The target is acyl-CoA-binding protein from Mesangiospermae.

Target sequence: MGLKEEFEEHAEKVKTLPAAPSNDDMLILYGLYKQATVGPVNTSRPGMFNMREKYKWDAWKAVEGKSKEEAMGDYITKVKQLFEAAGSS

Starting nanobody, numbered sequentially along the chain: QVQLVESGGGLVQAGGSLRLSCAASGFTITGAVFAWFRRAPGKEREFVAAILVKSGRTFYTDSVKGRFTISRDHAKNTVSLQMNSLRPEDTAVYYCATRPAGERDGYWGQGTRVTVSA

Modelled complex:
């Protein structure tokens, strides 16, 4: 299985977690997903009256230095960690 | 109230088969996520298989791929796990878990014991 195919599989698999990821973990996944599929941030930072969009943009900005391939790998690793944590509960 | 009742566990020789069932009550499985986890003696609970009930998309841990099949039955409001070519290392308590559509928290069954003898 190639890296992109594995990334796409984990993006679907994460939906199967018994409990939804925390807000912080959702932001990490969002930023990596945008970097993996779009690349570096390409929009202006949202204003303070759009706090949810600002947090999402900041999460994407935080990973802008990663290649698309690095972002895919980090996404896969994060999803695996979430499944390991679900088992420990 | 949401309830899950697992059934189908038991004692089986290596190479044999069992079919686990997870009967859901208190909600319709449409749009839910179902997963099976297992806990072997002395180990933490580990992921086995999952299904996104709406699309039918399935996922499996590597050690069970090709041997286990998760499936849904909308009419019976159940999710099943067909376990073929069982090995002693599959011995565990198997837990069904679900997250109904639109909910953040999940629900767990009490588990069903599977013992695979050499």
């Amino acid at each position: 299985m190639g890296l992109k195919e594995e990334f796409e599989e984990h993006a679907e698999k994460v939906k199967t977690l018994p409990a939804a990821p925390s807000n912080d973990d959702m932001l990490i996944l969002y930023g990596l997903y945008k970097q993996a599929t779009v690349g570096p941030v390409n929009t202006s930072r949202p204003g303070m009256f759009n706090m949810r969009e600002k947090y999402k943009w900041d999460a994407w900005k935080a990973v802008e230095g990663k290649s698309k391939e690095e972002a895919m790998g980090d996404y896969i690793t994060k999803v695996k960690q979430l499944f390991e944590a679900a088992g420990s509960s | 109230q949401v309830q899950l009742v697992e059934s189908g566990g038991g004692l089986v020789q290596a190479g044999g088969s069992l079919r686990l069932s997870c009967a859901a009550s208190g909600f319709t499985i449409t749009g839910a996520v179902f997963a099976w986890f297992r806990r072997a003696p002395g180990k933490e609970r580990e992921f086995v298989a999952a299904i996104l009930v709406k699309s039918g998309r399935t996922f499996y841990t590597d050690s069970v791929k090709g041997r286990f099949t998760i499936s849904r039955d909308h009419a019976k409001n159940t999710v099943s796990l067909q376990m073929n070519s069982l090995r002693p290392e599959d011995t565990a308590v198997y837990y069904c878990a679900t997250r109904p559509a639109g909910e953040r928290d999940g629900y767990w069954g009490q588990g069903t014991r599977v013992t695979v003898s050499a």

Every structure here is predicted, and every verdict on binding is computed from those models rather than measured.

The first round tries Thr30Ser + Asp105Ser in the nanobody. Thr30 in CDR1 has no consistent contact with the target, and Asp105 in CDR3 only grazes target Pro18. Applied to this binder, the pair yields a tighter predicted binder, which becomes the current lead. Neither serine adds a contact, and binder Arg57 loses its salt bridge to target Glu12, so the contacts do not explain the gain.

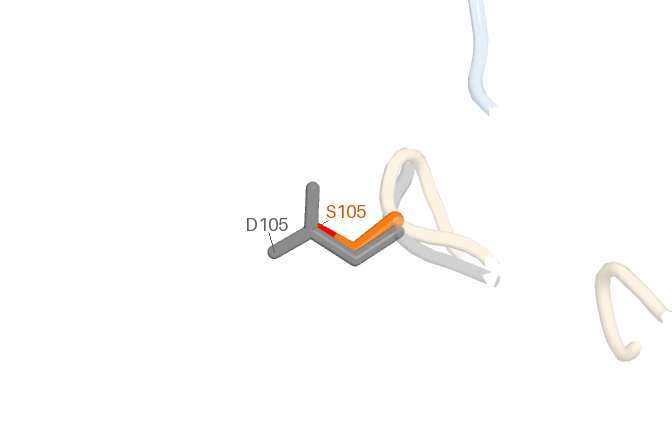
Asp105Ser, with the old side chain gray and the new one orange; target residues are blue in close-ups, though none is near enough to appear here. Throughout, dashed lines are the polar contacts of just the one model drawn; the discussion ignores those that don't recur across predictions.

Round two is Ala35Lys, at a CDR1 position that just reaches target Thr16. My guess from the prediction is that it greatly weakens binding. The model no longer places the nanobody with confidence, probably because a long, charged side chain is hard to accommodate where a methyl group sat.

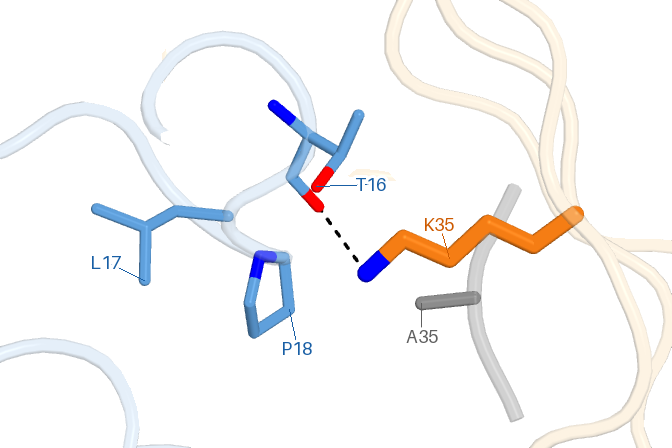
Ala35Lys, with target Thr16, Leu17 and Pro18.

Next comes Phe59Ala + Arg99Pro. Phe59 in CDR2 lies against the target helix at Glu9, Glu12, Lys13 and Thr16. Arg99 in CDR3 hydrogen-bonds to the backbone of target Lys15 and Leu17 and rests on Pro18, Ala19 and Ala20. According to the structural model, the pair sharply decreases binding, and no reliable complex emerges. Alanine removes a broad aromatic surface, while proline cannot donate hydrogen bonds and restricts the loop; either could be responsible.

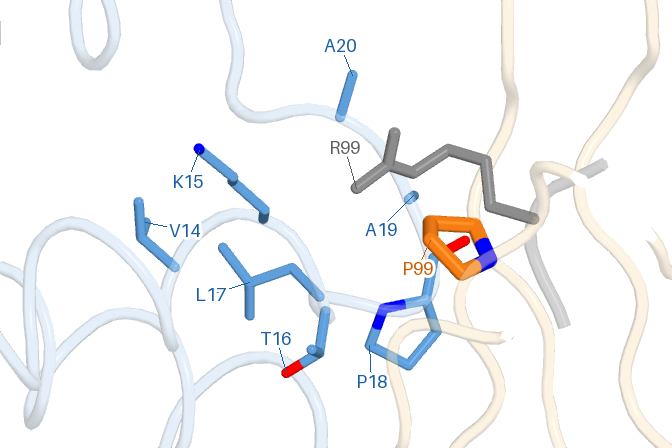
Arg99Pro laid onto the earlier pose, with target Val14 through Ala20.

Round four combines Arg99Leu + Arg104Gln. Arg99 has the contacts just described, while Arg104, also in CDR3, leans on target Ala20, pairs with it backbone to backbone, and hydrogen-bonds to the backbone of Pro21. Together the replacements yield a much looser binder in the prediction. The nanobody adopts a different pose, with Leu99 against target Thr77 and Lys78 and bonding through its backbone to Gln81, and Gln104 skimming target Ile28, Leu32, Ala62 and Val63. I read this as loss of the original anchorage more than discovery of a useful site.

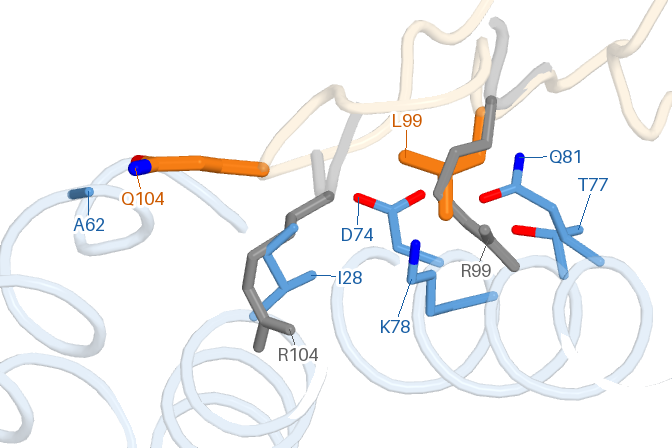
Arg99Leu + Arg104Gln, with the old binder laid onto the new pose beside target Ile28, Ala62, Thr77, Lys78 and Gln81.

Phe59His + Gly106Gln changes both the ring on the target helix and a CDR3 glycine whose backbone hydrogen-bonds to that of target Pro18. I expect this to weaken binding severely. The model finds no convincing arrangement. Histidine is smaller and more polar than phenylalanine, and glutamine adds bulk where there was none, but their effects cannot be separated here.

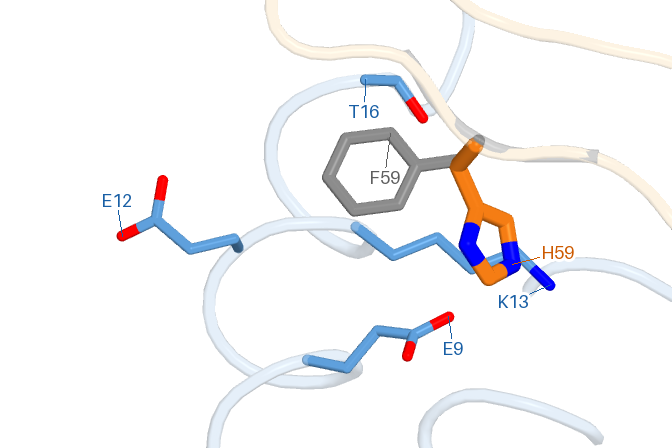
Phe59His laid onto the earlier pose, with target Glu9, Glu12, Lys13 and Thr16.

Round six, Ala35Val + Phe59Ser, alters two residues that meet target Thr16, the alanine only lightly. In the structural model, binding falls steeply and the pose becomes uncertain. Serine presumably leaves the helix uncovered, although the branched valine could also crowd its surroundings.

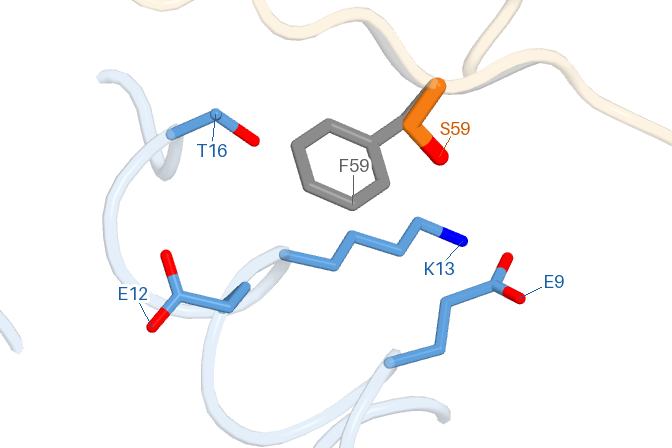
Phe59Ser laid onto the earlier pose, with target Glu9, Glu12, Lys13 and Thr16.

Thr98Leu replaces a CDR3 residue in marginal contact with target Pro18. Applied alone, it yields a far looser predicted binder. Leu98 has no persistent contact with the target, but so small a loss hardly explains the result. The threonine may instead help shape the loop that presents its neighbor, Arg99.

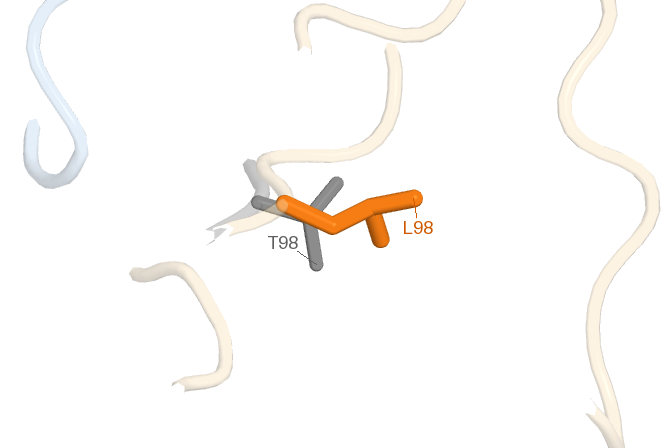
Thr98Leu, with no target residue close enough to draw.

Round eight tries Val33Arg in CDR1, where the valine sits against target Thr16. My reading of the prediction is that it strengthens binding, and this becomes the current lead. Arg33 keeps the Thr16 contact and adds a hydrogen bond to the backbone of target Lys15. Its aliphatic stem probably does the valine's job while its guanidinium group reaches a carbonyl near the end of the helix, where such acceptors are often available.

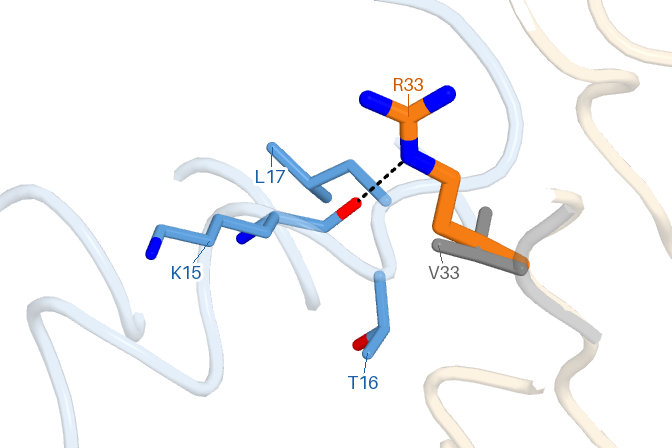
Val33Arg, with target Lys15, Thr16 and Leu17.

Arg99Phe + Arg104Met then exchanges the CDR3 arginines that follow the target from Lys15 to Pro21. According to the model, this greatly decreases binding, leaving no trustworthy pose. Neither new side chain can donate a hydrogen bond to the target backbone, which may be the difficulty.

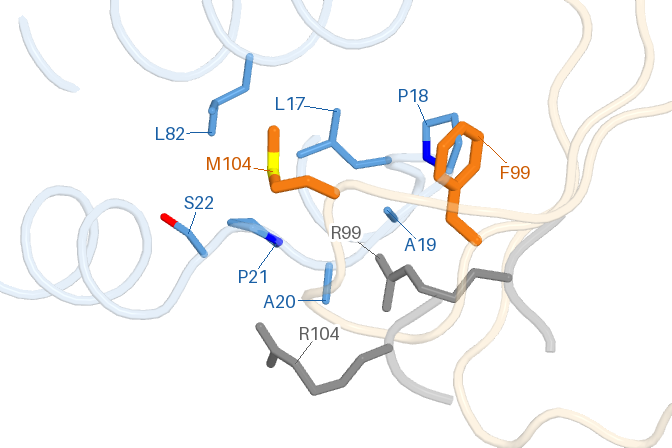
Arg99Phe + Arg104Met laid onto the earlier pose, with target Leu17 through Ser22 and Leu82.

Round ten takes Arg104Met alone, at the position that meets target Ala20 and Pro21. It yields a binder predicted to be about equivalent to the current lead, and is not kept. Met104 loses the bond to Pro21 but still rests on Ala20 and pairs with its backbone. The Pro21 bond therefore looks dispensable, which points to Arg99Phe as the main problem in the previous round.

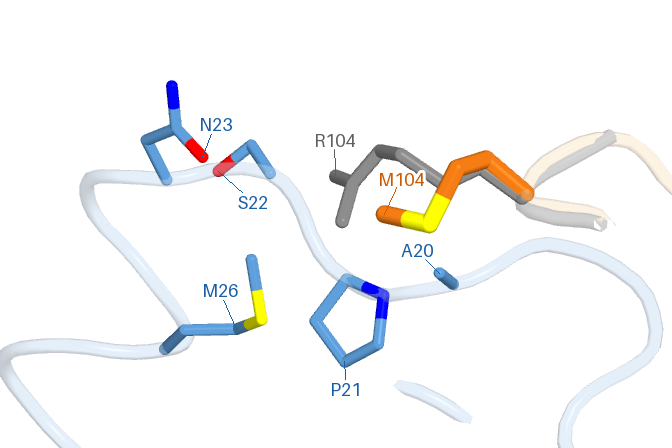
Arg104Met, with target Ala20 through Asn23 and Met26.

Arg33Gln + Arg104Leu replaces the arginine at target Lys15 and Thr16 along with the one at Ala20 and Pro21. My guess, going by the model, is that it weakens binding. Gln33 stays on Thr16 and Leu104 preserves the Ala20 interactions, but the hydrogen bonds to Lys15 and Pro21 disappear. Since methionine manages without the latter, I suspect position 33, though leucine's branching may also matter.

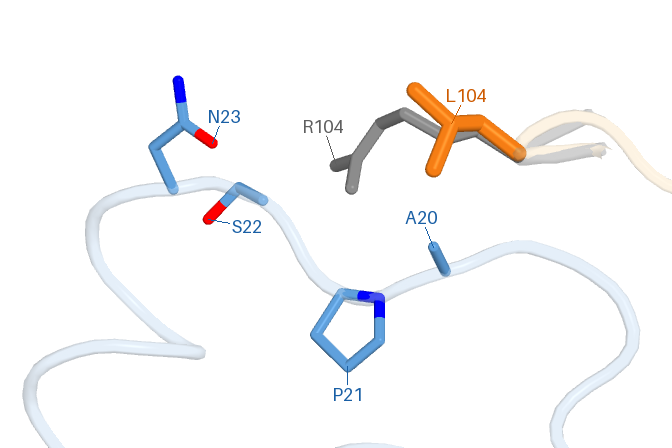
Arg104Leu, with target Ala20 through Asn23.

Round twelve is Arg33Asn + Arg99Thr, changing both arginines that bond to the backbone of target Lys15. The structural model has binding decrease. Asn33 retains that bond and the Thr16 contact. Thr99 bonds to the backbone of target Leu17, Pro18 and Ala19, but gives up Lys15 and the packing along Pro18 to Ala20. A short polar residue may thus supply only part of what Arg99 offers, although Asn33 could share the blame.

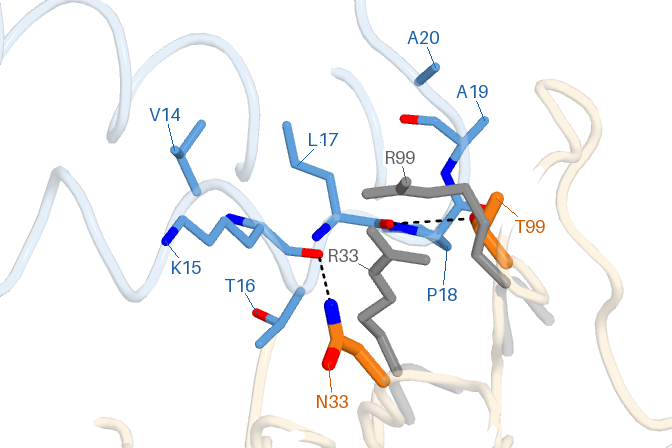
Arg33Asn + Arg99Thr, with target Val14 through Ala20.

Ala50Thr + Ile51Asn falls in CDR2, where Ala50 sits against target Thr16 and Ile51 merely brushes it. The pair yields a much looser computed binder with no well-defined placement. Threonine may overfill a close contact, or asparagine may disturb the nanobody itself, since this isoleucine usually points into the domain's core.

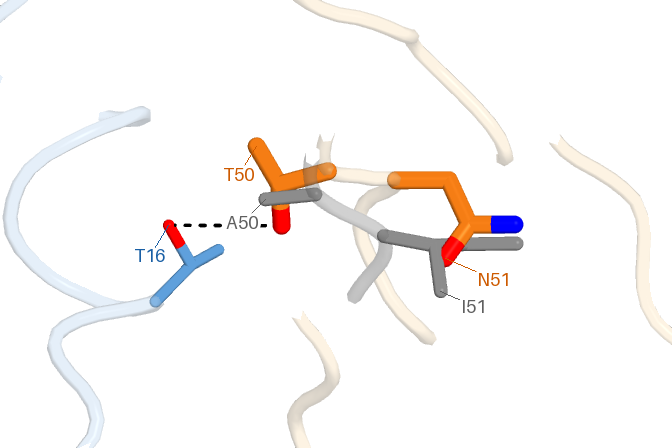
Ala50Thr + Ile51Asn, with target Thr16.

Round fourteen, Phe59His + Gly106Tyr, revisits the ring on the target helix and the glycine bonded to target Pro18. I expect much weaker binding from it. Again the model cannot settle on a complex. Both a more polar ring at 59 and added bulk at 106 are plausible causes.

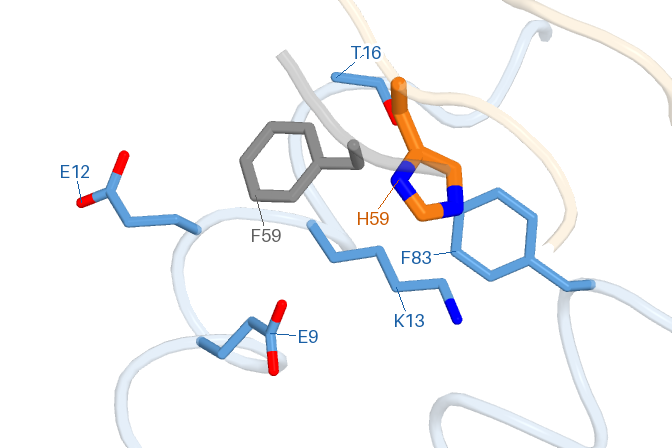
Phe59His, with target Glu9, Glu12, Lys13, Thr16 and Phe83.

Next is Ala32Ser + Ser105Gln. Ala32 in CDR1 makes no lasting target contact, and Ser105 lightly touches target Pro18. According to the structural model, the pair increases binding, and both replacements enter the current lead. Ser32 still has no regular partner, while Gln105 grazes target Ala19 as well as Pro18. Such faint contacts do not explain the improvement or say which replacement earns it.

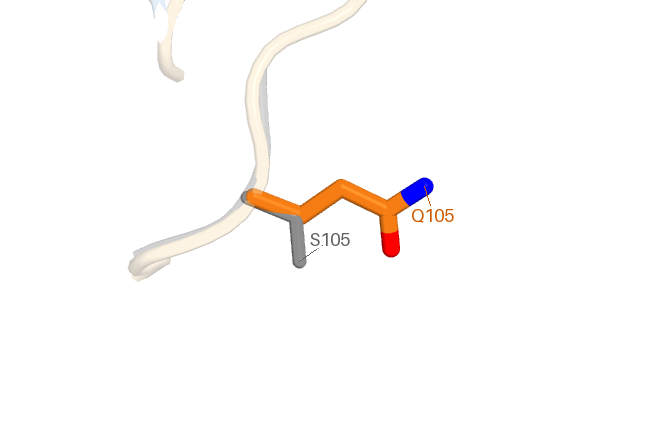
Ser105Gln, with no target residue close enough to draw.

Round sixteen tests Gly106Tyr by itself, at the backbone hydrogen bond to target Pro18. Applied to this binder, it yields far looser predicted binding, and no dependable pose. Glycine probably permits a close approach or a backbone conformation that larger residues cannot match. This replacement could account for round fourteen on its own, leaving the effect of Phe59His unresolved.

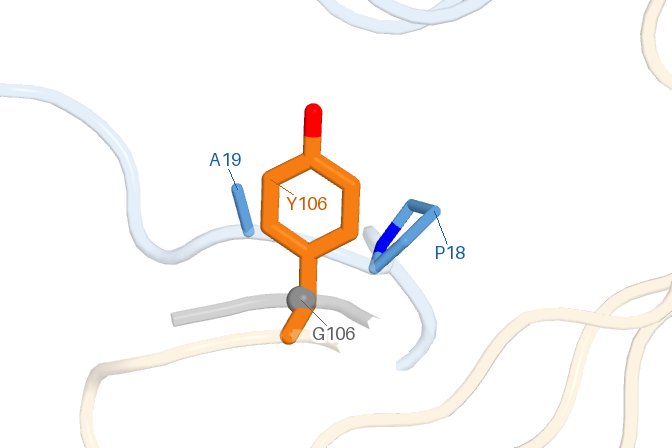
Gly106Tyr, with target Pro18 and Ala19.

Arg57Tyr + Thr98Ser changes two light contacts, those of CDR2 Arg57 with target Glu9 and Glu12 and of Thr98 with target Pro18. My guess from the computation is that it weakens binding. Tyr57 settles against Glu12, and Ser98 still skims Pro18. The cost might come from removing positive charge near the glutamates, or from less support for CDR3.

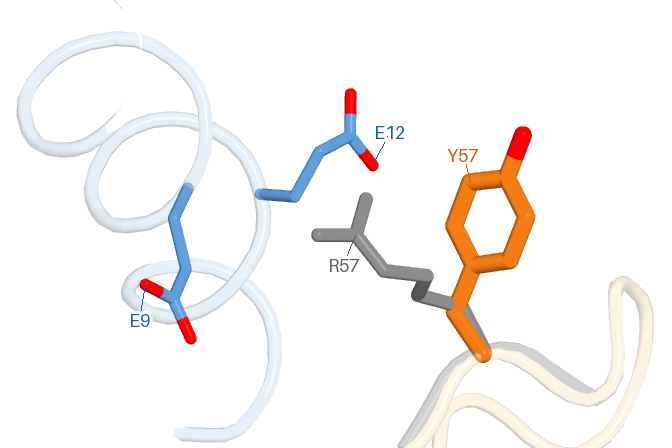
Arg57Tyr, with target Glu9 and Glu12.

Round eighteen pairs Thr98Val + Arg104Gly, the threonine lying near target Pro18 and the arginine on Ala20 and Pro21. Modelled binding decreases. Val98 keeps the glancing contact, but Gly104 retains only the backbone bond to Ala20, and binder Arg33 loses its bond to target Lys15. Glycine may cost both packing and loop rigidity, while valine lacks a hydroxyl that could matter within the nanobody.

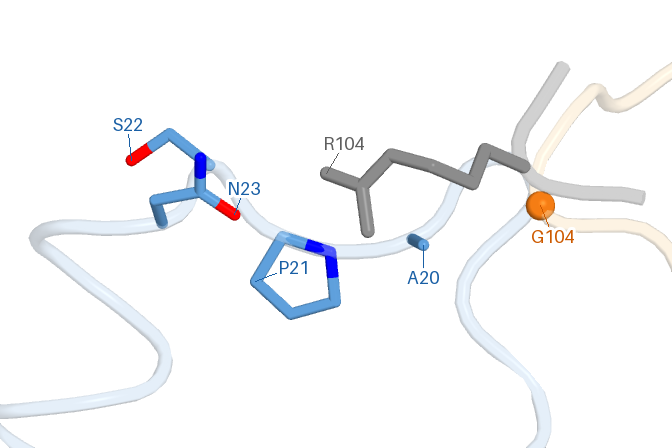
Arg104Gly, with target Ala20 through Asn23.

Arg33Trp + Arg104Ile again replaces the arginines at target Lys15 and Thr16 and at Ala20 and Pro21. The combination yields a much looser predicted binder. Trp33 keeps the Lys15 bond and spreads across target Lys15 to Pro18, while Ile104 holds only the backbone bond to Ala20. Binder Glu44 gains contact with target Ser88, but binder Phe37 leaves target Gly87, and target Lys15 loses both its contact with binder Leu52 and its bond from Arg99. The indole may be displacing its neighbors, though isoleucine could contribute too.

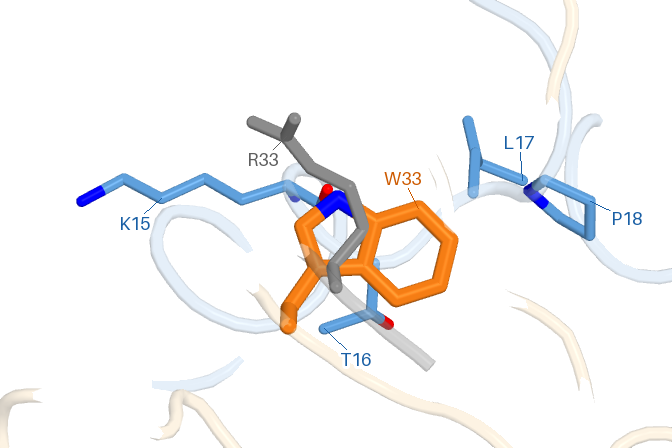
Arg33Trp, with target Lys15 through Pro18.

The best design is the one from round fifteen, carrying Thr30Ser + Ala32Ser + Val33Arg + Asp105Gln relative to the start. It is predicted to bind far better than the starting nanobody, and its interface is modelled with confidence.

Final sequence: QVQLVESGGGLVQAGGSLRLSCAASGFTISGSRFAWFRRAPGKEREFVAAILVKSGRTFYTDSVKGRFTISRDHAKNTVSLQMNSLRPEDTAVYYCATRPAGERQGYWGQGTRVTVSA

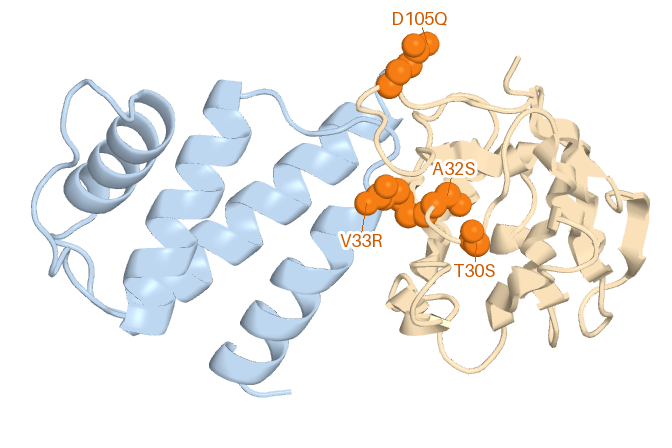
The final complex, with the target pale blue, the binder pale orange and side chains that differ from the start as orange spheres.

The predictions favor a binder that covers the target helix from Glu9 to Thr16 and hydrogen-bonds to the exposed backbone from Lys15 to Ala20. Long donors suit this site: arginine at binder position 33 is the only gain isolated to a single replacement, and every variant lacking Arg99 fares worse. Position 106 favors glycine, whose backbone meets target Pro18. Position 104 accepts arginine or methionine, apparently needing a long, unbranched side chain against target Ala20 more than a charge. Phenylalanine is the safest choice at 59, though it is never replaced alone. Binder Phe37, Arg45, Phe47, Leu52, Ala97 and Trp108 complete the interface but remain untested.

The models also favor keeping the binder's small Ala35 and, less certainly, Ala50 beside target Thr16, and keeping Thr98 despite its slight contact. Positions 30, 32 and 105 accommodate neutral polar residues. What they discourage is bulk at 35, 98 or 106, hydrophobic residues at 99, and extra local packing that comes with the loss of neighboring contacts.